# Designing a nanobody against a chromo domain-containing protein

Our target is a chromo domain-containing protein from Astrocoeniina: MSDLVGFEVPKMDWTPGPDLLTRFKRFRQKCELLLDGPLKARDGTQKCKYVLLWSGDYGIDLFNTWSLTEDQQKDLKEYWKRFEDHVKPQANHILNRYYLRGLKQNNRP

Our starting nanobody, numbered sequentially along its chain: EVQLVESGGGLVQAGDSLRLSCTASGRTSNRYAVAWFRQAPGKEREFVSVIILILDLTDYADSVRGRFSISADSAKNTVYLQMNSLKPEDTAVYYCAVIKDPRGFLSRRPRAYDHWGQGTQVTVSS

Predicted structure:
Amino acid sequence: MSDLVGFEVPKMDWTPGPDLLTRFKRFRQKCELLLDGPLKARDGTQKCKYVLLWSGDYGIDLFNTWSLTEDQQKDLKEYWKRFEDHVKPQANHILNRYYLRGLKQNNRP
Amino acid sequence: EVQLVESGGGLVQAGDSLRLSCTASGRTSNRYAVAWFRQAPGKEREFVSVIILILDLTDYADSVRGRFSISADSAKNTVYLQMNSLKPEDTAVYYCAVIKDPRGFLSRRPRAYDHWGQGTQVTVSS
Repeated sequence: MSDLVGFEVPKMDWTPGPDLLTRFKRFRQKCELLLDGPLKARDGTQKCKYVLLWSGDYGIDLFNTWSLTEDQQKDLKEYWKRFEDHVKPQANHILNRYYLRGLKQNNRP
Repeated sequence: EVQLVESGGGLVQAGDSLRLSCTASGRTSNRYAVAWFRQAPGKEREFVSVIILILDLTDYADSVRGRFSISADSAKNTVYLQMNSLKPEDTAVYYCAVIKDPRGFLSRRPRAYDHWGQGTQVTVSS
């Protein structure tokens, strides 16, 4: 029997907040249990579609903005990277850009 | 409210092909899952195939995998079940059914489905 009866369904909670990244990591772990267990025989395209299903409407809408190539659409690592980048704190990106601009201005031989 | 009408059933011989249609009217959405179930006399209703429309994510019962194919035509609000290499054990009433929020898996349990069609008879003679 290939049905998934008895397994807890992963569901991503996209609510903004300080624990968003933690909720994403837990969502990913739950997905991987199913993908490496009862769904291990599914191909990459199907596994990616299961993750999109479990991510809900918000995750599907994000996917539709990514313009992935055919090869990327079969690669679950691409989905995890894109989702994780979306949930990371914006302050780190702003700080890193500011720091890099400062290094450029101060370096004279 | 969504309403479902199956069509395309009939009497065929073993080895033949048949295509069933499930046409939806009323409130429809590409976020629905549409499934085919079948019920043979004296047996419980069993899962055949499912499609989640927005993802084109499909699955099949092992007994039909490789022989049956599910697809959708969104312009016609219609889901098809192409049944090839039919066997006498495929004889059943075929039902289409809808789950409006399929996040909870490609469910194979009839109780998970919100709306059902009236069914169409498929009979495969040897």

All structures and binding effects here are computed, and only experiments could confirm them.

## 1. L57P/R103L

We begin with two swaps. Binder L57, in CDR2, rests against the target's Q46, K49 and Y50. R103, in CDR3, lies on target K11 and G56 and hydrogen-bonds to the backbone of M12 and W54.

The pair comes out far behind in the prediction, with no reliable placement on the target, so the starting design remains our baseline. Proline may distort CDR2, and leucine cannot make arginine's side-chain hydrogen bonds. Either could be responsible.

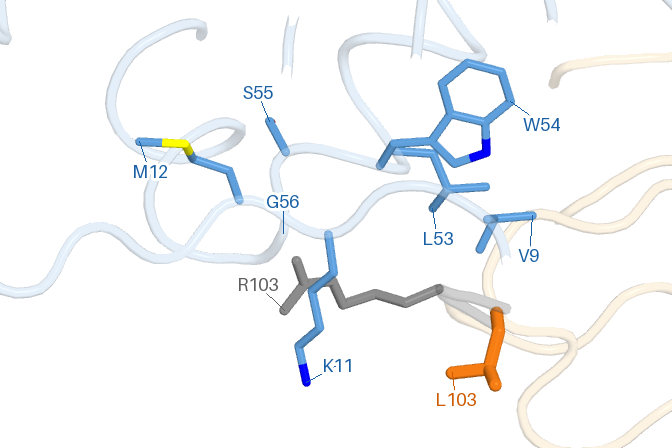
R103L near target K11, M12, W54 and G56, with the old side chain gray, the new one orange and the target's residues blue. Throughout, dashed lines are the polar contacts of just the one model drawn; the text follows the consensus of the predictions, so the two can differ.

## 2. L55G/D56G/L57I

Now we change three CDR2 neighbors. L55 touches target L52, L53 and I60, both L55 and D56 hydrogen-bond through their backbones to target K49, and L57 sits as before.

Predicted binding is much weaker, and the pose becomes uncertain. Glycine still offers a backbone, but two in a row probably loosen the loop, and L55's hydrophobic side chain is gone. We cannot judge the isoleucine separately.

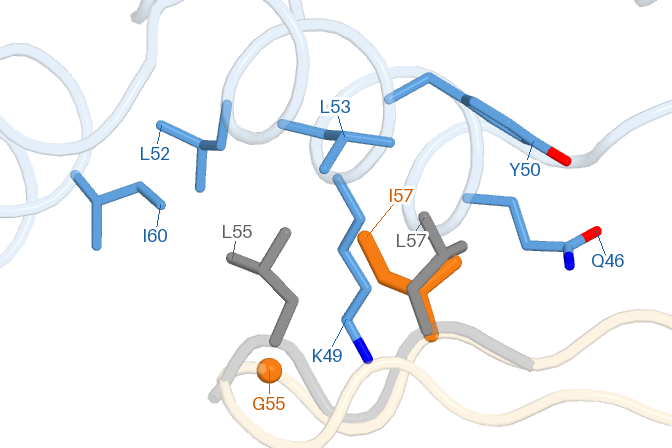
L55G and L57I laid onto the earlier pose, beside target K49, Y50, L52, L53 and I60.

## 3. L57W

Here we change L57 alone, putting tryptophan where leucine meets target Q46, K49 and Y50.

The calculation strongly disfavors it and settles on no trustworthy complex. Both residues are hydrophobic, so shape is the likely issue: the broad, rigid ring may not fit against this helix.

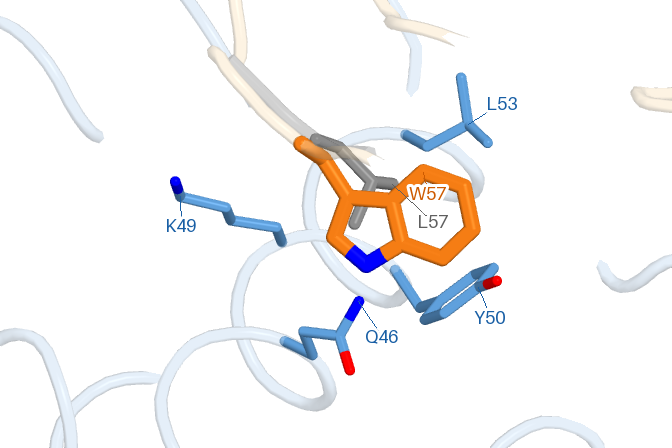
L57W laid onto the earlier pose, with target Q46, K49, Y50 and L53.

## 4. R31Y/D59I

Next come two charged positions. R31, in CDR1, forms salt bridges with target D57 and D61, while D59, in CDR2, forms one with target R42.

Predicted affinity is far lower, and the binder has no dependable position. Neither replacement is charged, so lost charge pairing is a plausible cause, though we cannot apportion it between the sites.

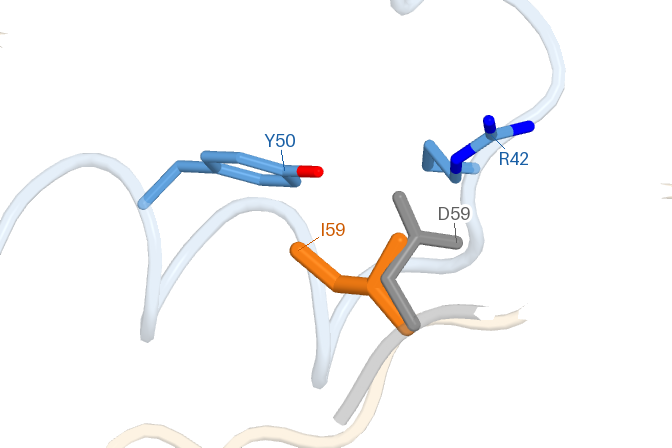
D59I beside target R42 and Y50.

## 5. Y32W/L106Q

In CDR1, Y32 has no lasting contact with the target. In CDR3, L106 leans on target Y50.

This pair is predicted to strengthen binding, and it becomes the baseline. W32 makes no lasting contact either, while Q106 lies against target L4. Glutamine may suit the target's N-terminal stretch, or tryptophan may help shape the binder's loops. The contacts don't tell us which swap matters.

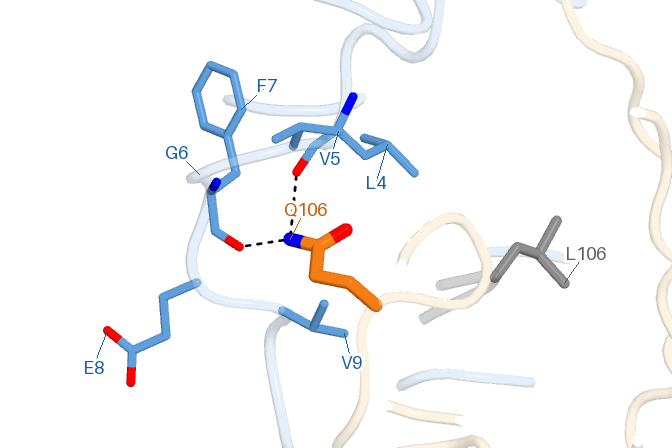
L106Q near target L4 through V9, with the old binder laid onto the new pose.

## 6. L55G/D56S/R109K

We return to L55, on target L52, L53 and I60, and to D56, which like L55 bonds to target K49 through its backbone. We also change CDR3's R109, which touches target V5.

The variant falls far behind the baseline in the prediction, without a credible pose. As in step 2, L55 loses its side chain, so missing hydrophobic contact is a reasonable suspect, although other swaps accompany it both times.

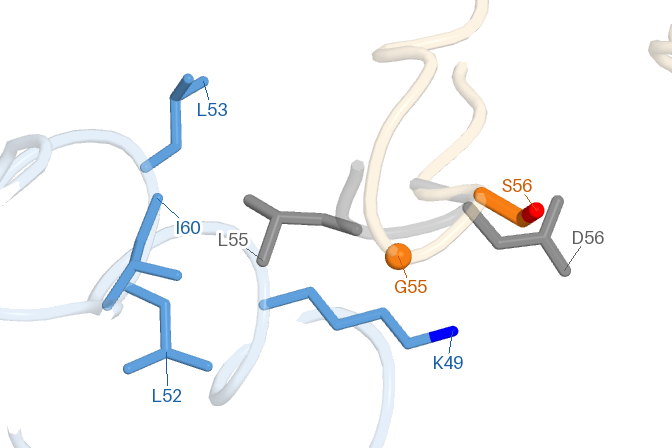
L55G and D56S laid onto the earlier pose, with target K49, L52, L53 and I60.

## 7. R31F/R103F/R109L

Three arginines become hydrophobic. R31 pairs with target D57 and D61, and R109 touches target V5. R103 now lies against target K11, W54 and G56, close to K11's positive charge.

Together the swaps are predicted to weaken binding greatly, and the docking is unresolved. Any relief of repulsion near K11 is apparently outweighed, perhaps by losing R31's salt bridges.

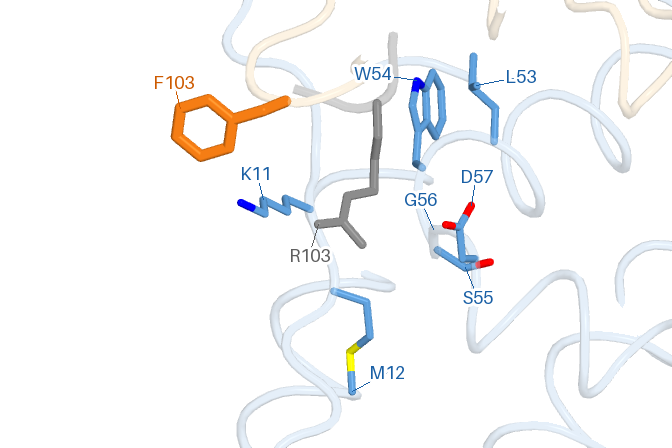
R103F laid onto the earlier pose, near target K11, W54 and G56.

## 8. D56E/R108K

Both swaps preserve charge. D56 makes its backbone hydrogen bond to target K49. R108, in CDR3, touches and hydrogen-bonds to target S2, and sits near the similarly charged R42.

Predicted affinity is lower, so we keep the baseline. E56 retains the backbone bond, while K108 touches target M1 in place of S2. Lysine gives up a hydrogen bond while staying positive, which may explain the decline, but the longer glutamate could also contribute.

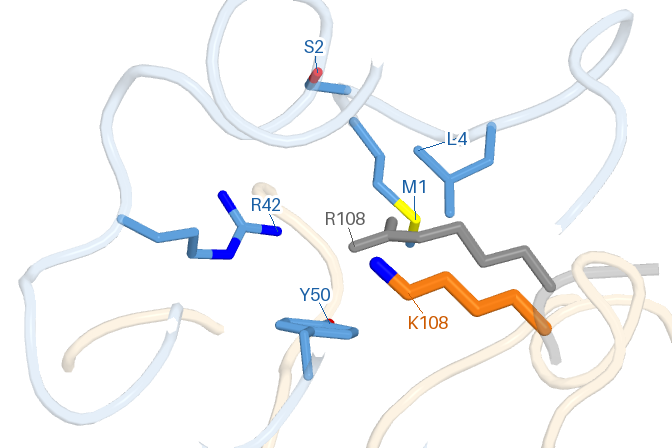
R108K among target M1, S2, L4 and R42.

## 9. R108H

Now we change R108 by itself, the residue bonded to target S2 and close to R42.

Predicted binding is about the same, and the baseline stands. H108 rests on target S2 and V5 without the hydrogen bond. Histidine is mostly neutral, so reduced repulsion and the new contact may roughly offset that loss.

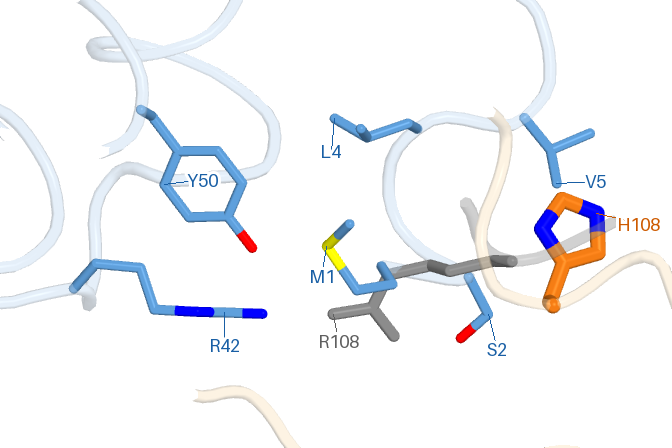
R108H near target S2, V5 and R42.

## 10. I54W

Binder I54, in CDR2, sits against target I60. We enlarge it to tryptophan.

The swap is heavily disfavored by the calculation. The new ring reaches target L52 as well as I60, but binder L55 loses touch with I60, and R31 no longer lies snugly against target D57. The extra bulk seems to displace its neighbors, so a residue can gain contacts while the interface suffers.

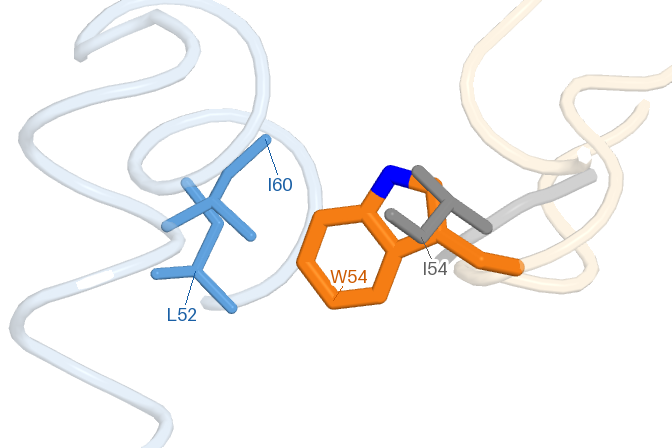
I54W beside target L52 and I60.

## 11. F105W

We try tryptophan in CDR3, where F105 only grazes target V9.

Predicted affinity is essentially unchanged, and we leave the swap behind. W105 lies on target Y50 and L53, and binder R108 gains a salt bridge with target D3. There appears to be room for the ring, but the contacts don't explain why it brings no advantage.

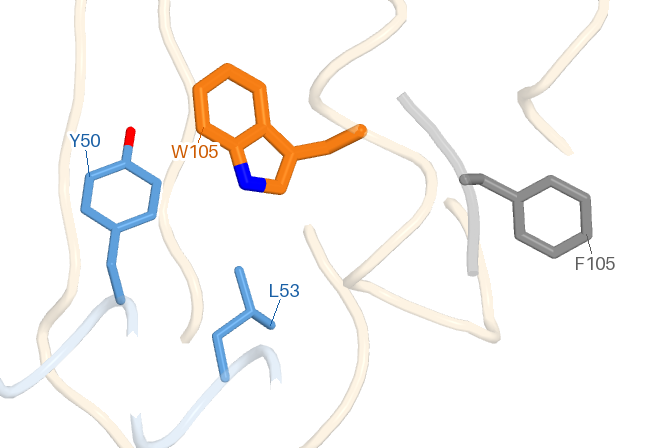
F105W with target Y50 and L53, the old binder laid onto the new pose.

## 12. L57A

In the current baseline, L57 touches target Q46, K49, Y50 and L53. We trim it to alanine.

Predicted binding is far weaker, with no convincing pose. A methyl group probably cannot cover this surface. Taken with step 3, that suggests the site needs a side chain of intermediate size.

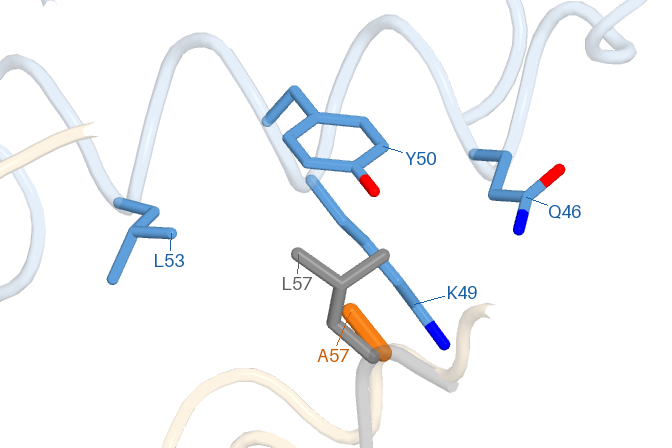
L57A laid onto the earlier pose, with target Q46, K49, Y50 and L53.

## 13. R108Q

We revisit R108, still hydrogen-bonded to target S2 and near R42, this time with glutamine.

It comes out ahead in the prediction and joins Y32W/L106Q in the baseline. Q108 rests on target L4. Removing a positive charge near R42 probably helps, but histidine made no real difference, so glutamine's flexible, polar shape may matter too.

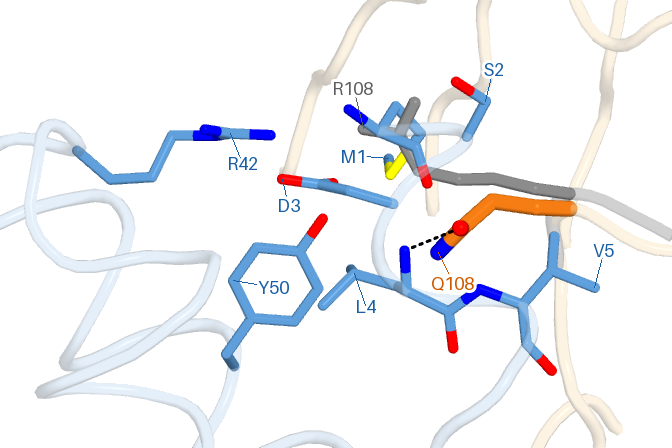
R108Q among target S2, L4, V5 and R42.

## 14. L57D

L57 now contacts target K49 and Y50. We replace it with negatively charged aspartate.

The calculation disfavors this by a wide margin and cannot place the binder reliably. A nearby lysine does not guarantee a useful salt bridge. Leucine probably covers K49's hydrocarbon stem and Y50's ring, where a carboxylate would be costly to bury.

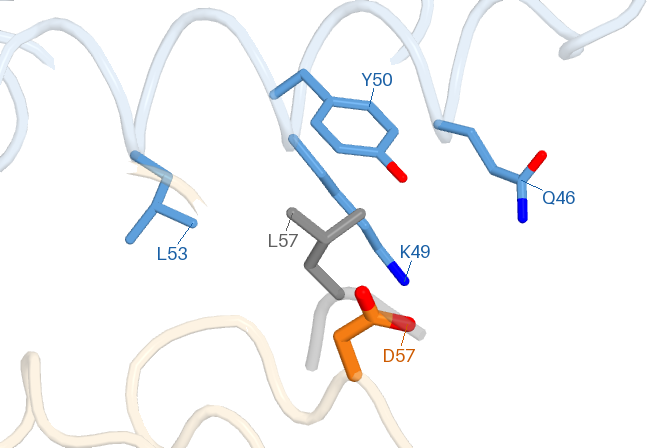
L57D beside target Q46, K49, Y50 and L53.

## 15. T58P/D59Y/F105Q

In CDR2, T58 hydrogen-bonds through its backbone to target Q46, and D59 pairs with target R42 and hydrogen-bonds to Y50. F105 just brushes target V9.

Predicted affinity drops far below the baseline, and the pose is in doubt. Proline lacks a backbone NH and tyrosine lacks aspartate's charge, so CDR2 may lose several polar links at once. F105Q's share is unknown.

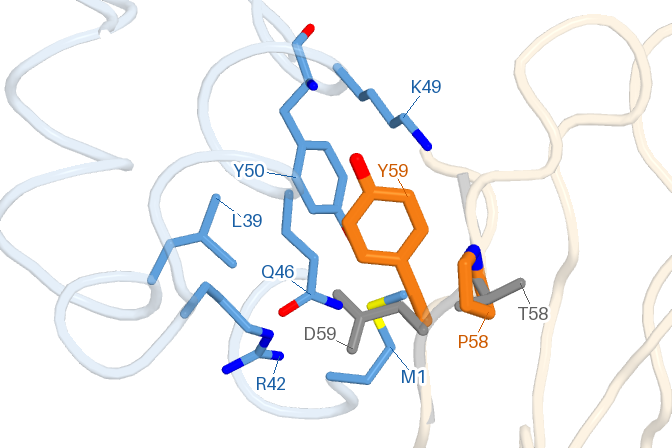
D59Y and T58P laid onto the earlier pose, near target R42, Q46 and Y50.

## 16. I52Q/L57P/R109W

CDR2's I52 touches target L53, and L57 touches target K49 and Y50. R109 now hydrogen-bonds to the backbone of target V5.

This combination finishes far behind in the prediction, and no clear binding mode emerges. Proline at 57 is shared with step 1, but a polar group against L53 or the loss of R109's bond could also hurt.

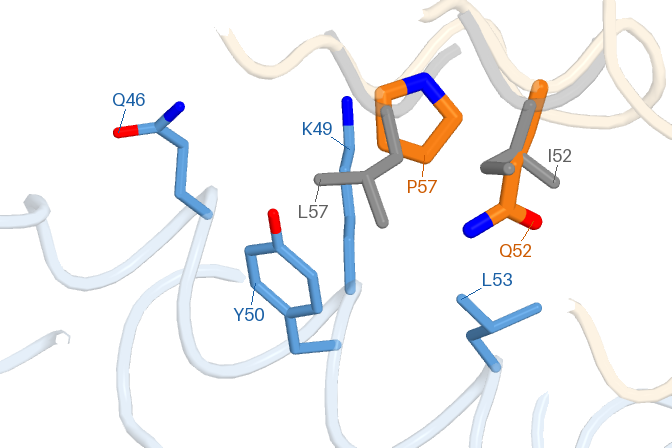
L57P and I52Q laid onto the earlier pose, with target K49, Y50 and L53.

## 17. R31Y/D59N

R31 forms a salt bridge with target D57, and D59 engages target R42 and Y50. Asparagine keeps roughly aspartate's shape without its charge.

The swaps are predicted to weaken binding sharply, leaving the pose unsettled. This echoes step 4 and suggests that charge matters at one or both positions, though R31Y prevents us from judging asparagine alone.

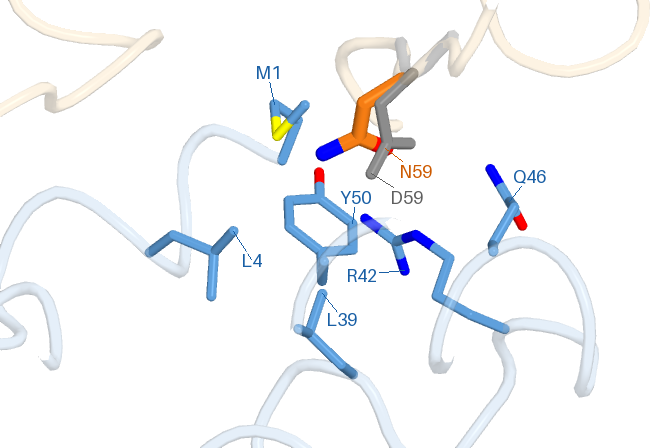
D59N laid onto the earlier pose, near target R42, Q46 and Y50.

## 18. I52V/R111E/Y113F

We shorten I52, which rests on target L53, and change R111 and Y113, two CDR3 residues with no persistent target contact.

The calculation favors this variant, and it becomes the baseline. V52 still touches L53, while E111 and F113 stay out of steady contact. Elsewhere, R31 regains its salt bridge with target D61, binder D62 hydrogen-bonds to target S2, and R103 trades target G56 for L53. Q106 loses a hydrogen bond to target L4's backbone. The binder may be settling differently, but no single swap can take the credit.

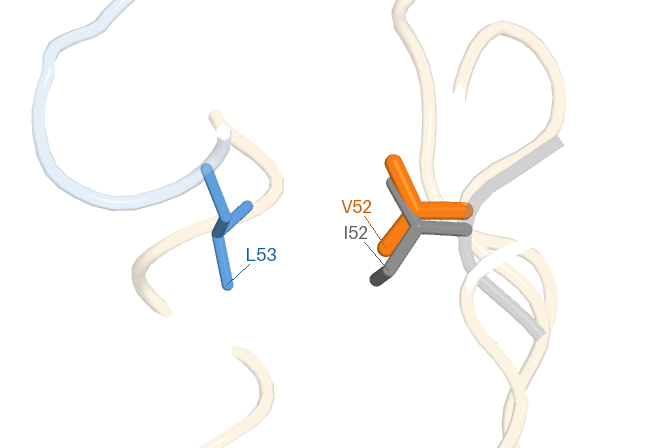
I52V beside target L53.

## What this target wants from a binder

The best design overall carries Y32W/I52V/L106Q/R108Q/R111E/Y113F. Its predicted binding is much stronger than the start's, and its modelled interface is confident.

Its sequence: EVQLVESGGGLVQAGDSLRLSCTASGRTSNRWAVAWFRQAPGKEREFVSVIVLILDLTDYADSVRGRFSISADSAKNTVYLQMNSLKPEDTAVYYCAVIKDPRGFQSQRPEAFDHWGQGTQVTVSS

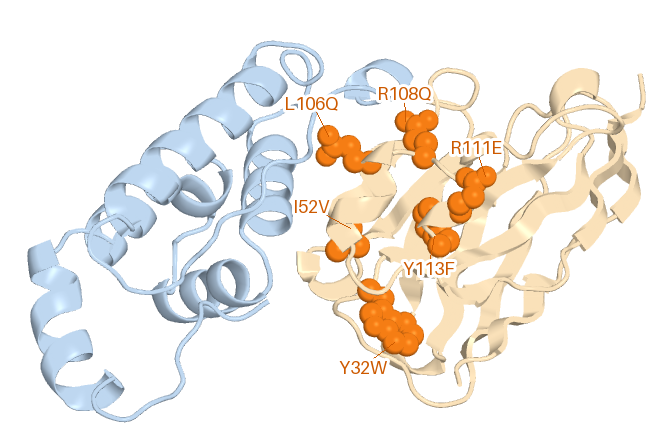
The final complex, with the target pale blue, the binder pale orange and the side chains that differ from the start as orange spheres.

The predictions favor a CDR2 with medium-sized aliphatic side chains. V52, I54, L55 and L57 cover target K49, Y50, L52, L53 and I60, while the backbone of binder residues 55, 56 and 58 bonds to target K49 and Q46. The clearest evidence is for leucine at 57, where larger, smaller and charged replacements are each strongly disfavored.

Around that core, the predictions favor complementary charges: binder R31 against target D57 and D61, and binder D59 against R42. They also support keeping R103 on target K11, L53 and W54, though these three positions were only changed alongside others.

Toward the target's N-terminus, the favored design uses neutral, polar side chains. Q108 touches target M1 and V5 and bonds to M1's backbone, and Q106 touches L4 and V9 and bonds to W54. Only Q108's benefit is isolated. Position 105 accepts either phenylalanine or tryptophan.

The calculations argue against tryptophan at binder positions 54 and 57 and, less directly, against glycine or proline in CDR2's contact stretch and against giving up the salt bridges.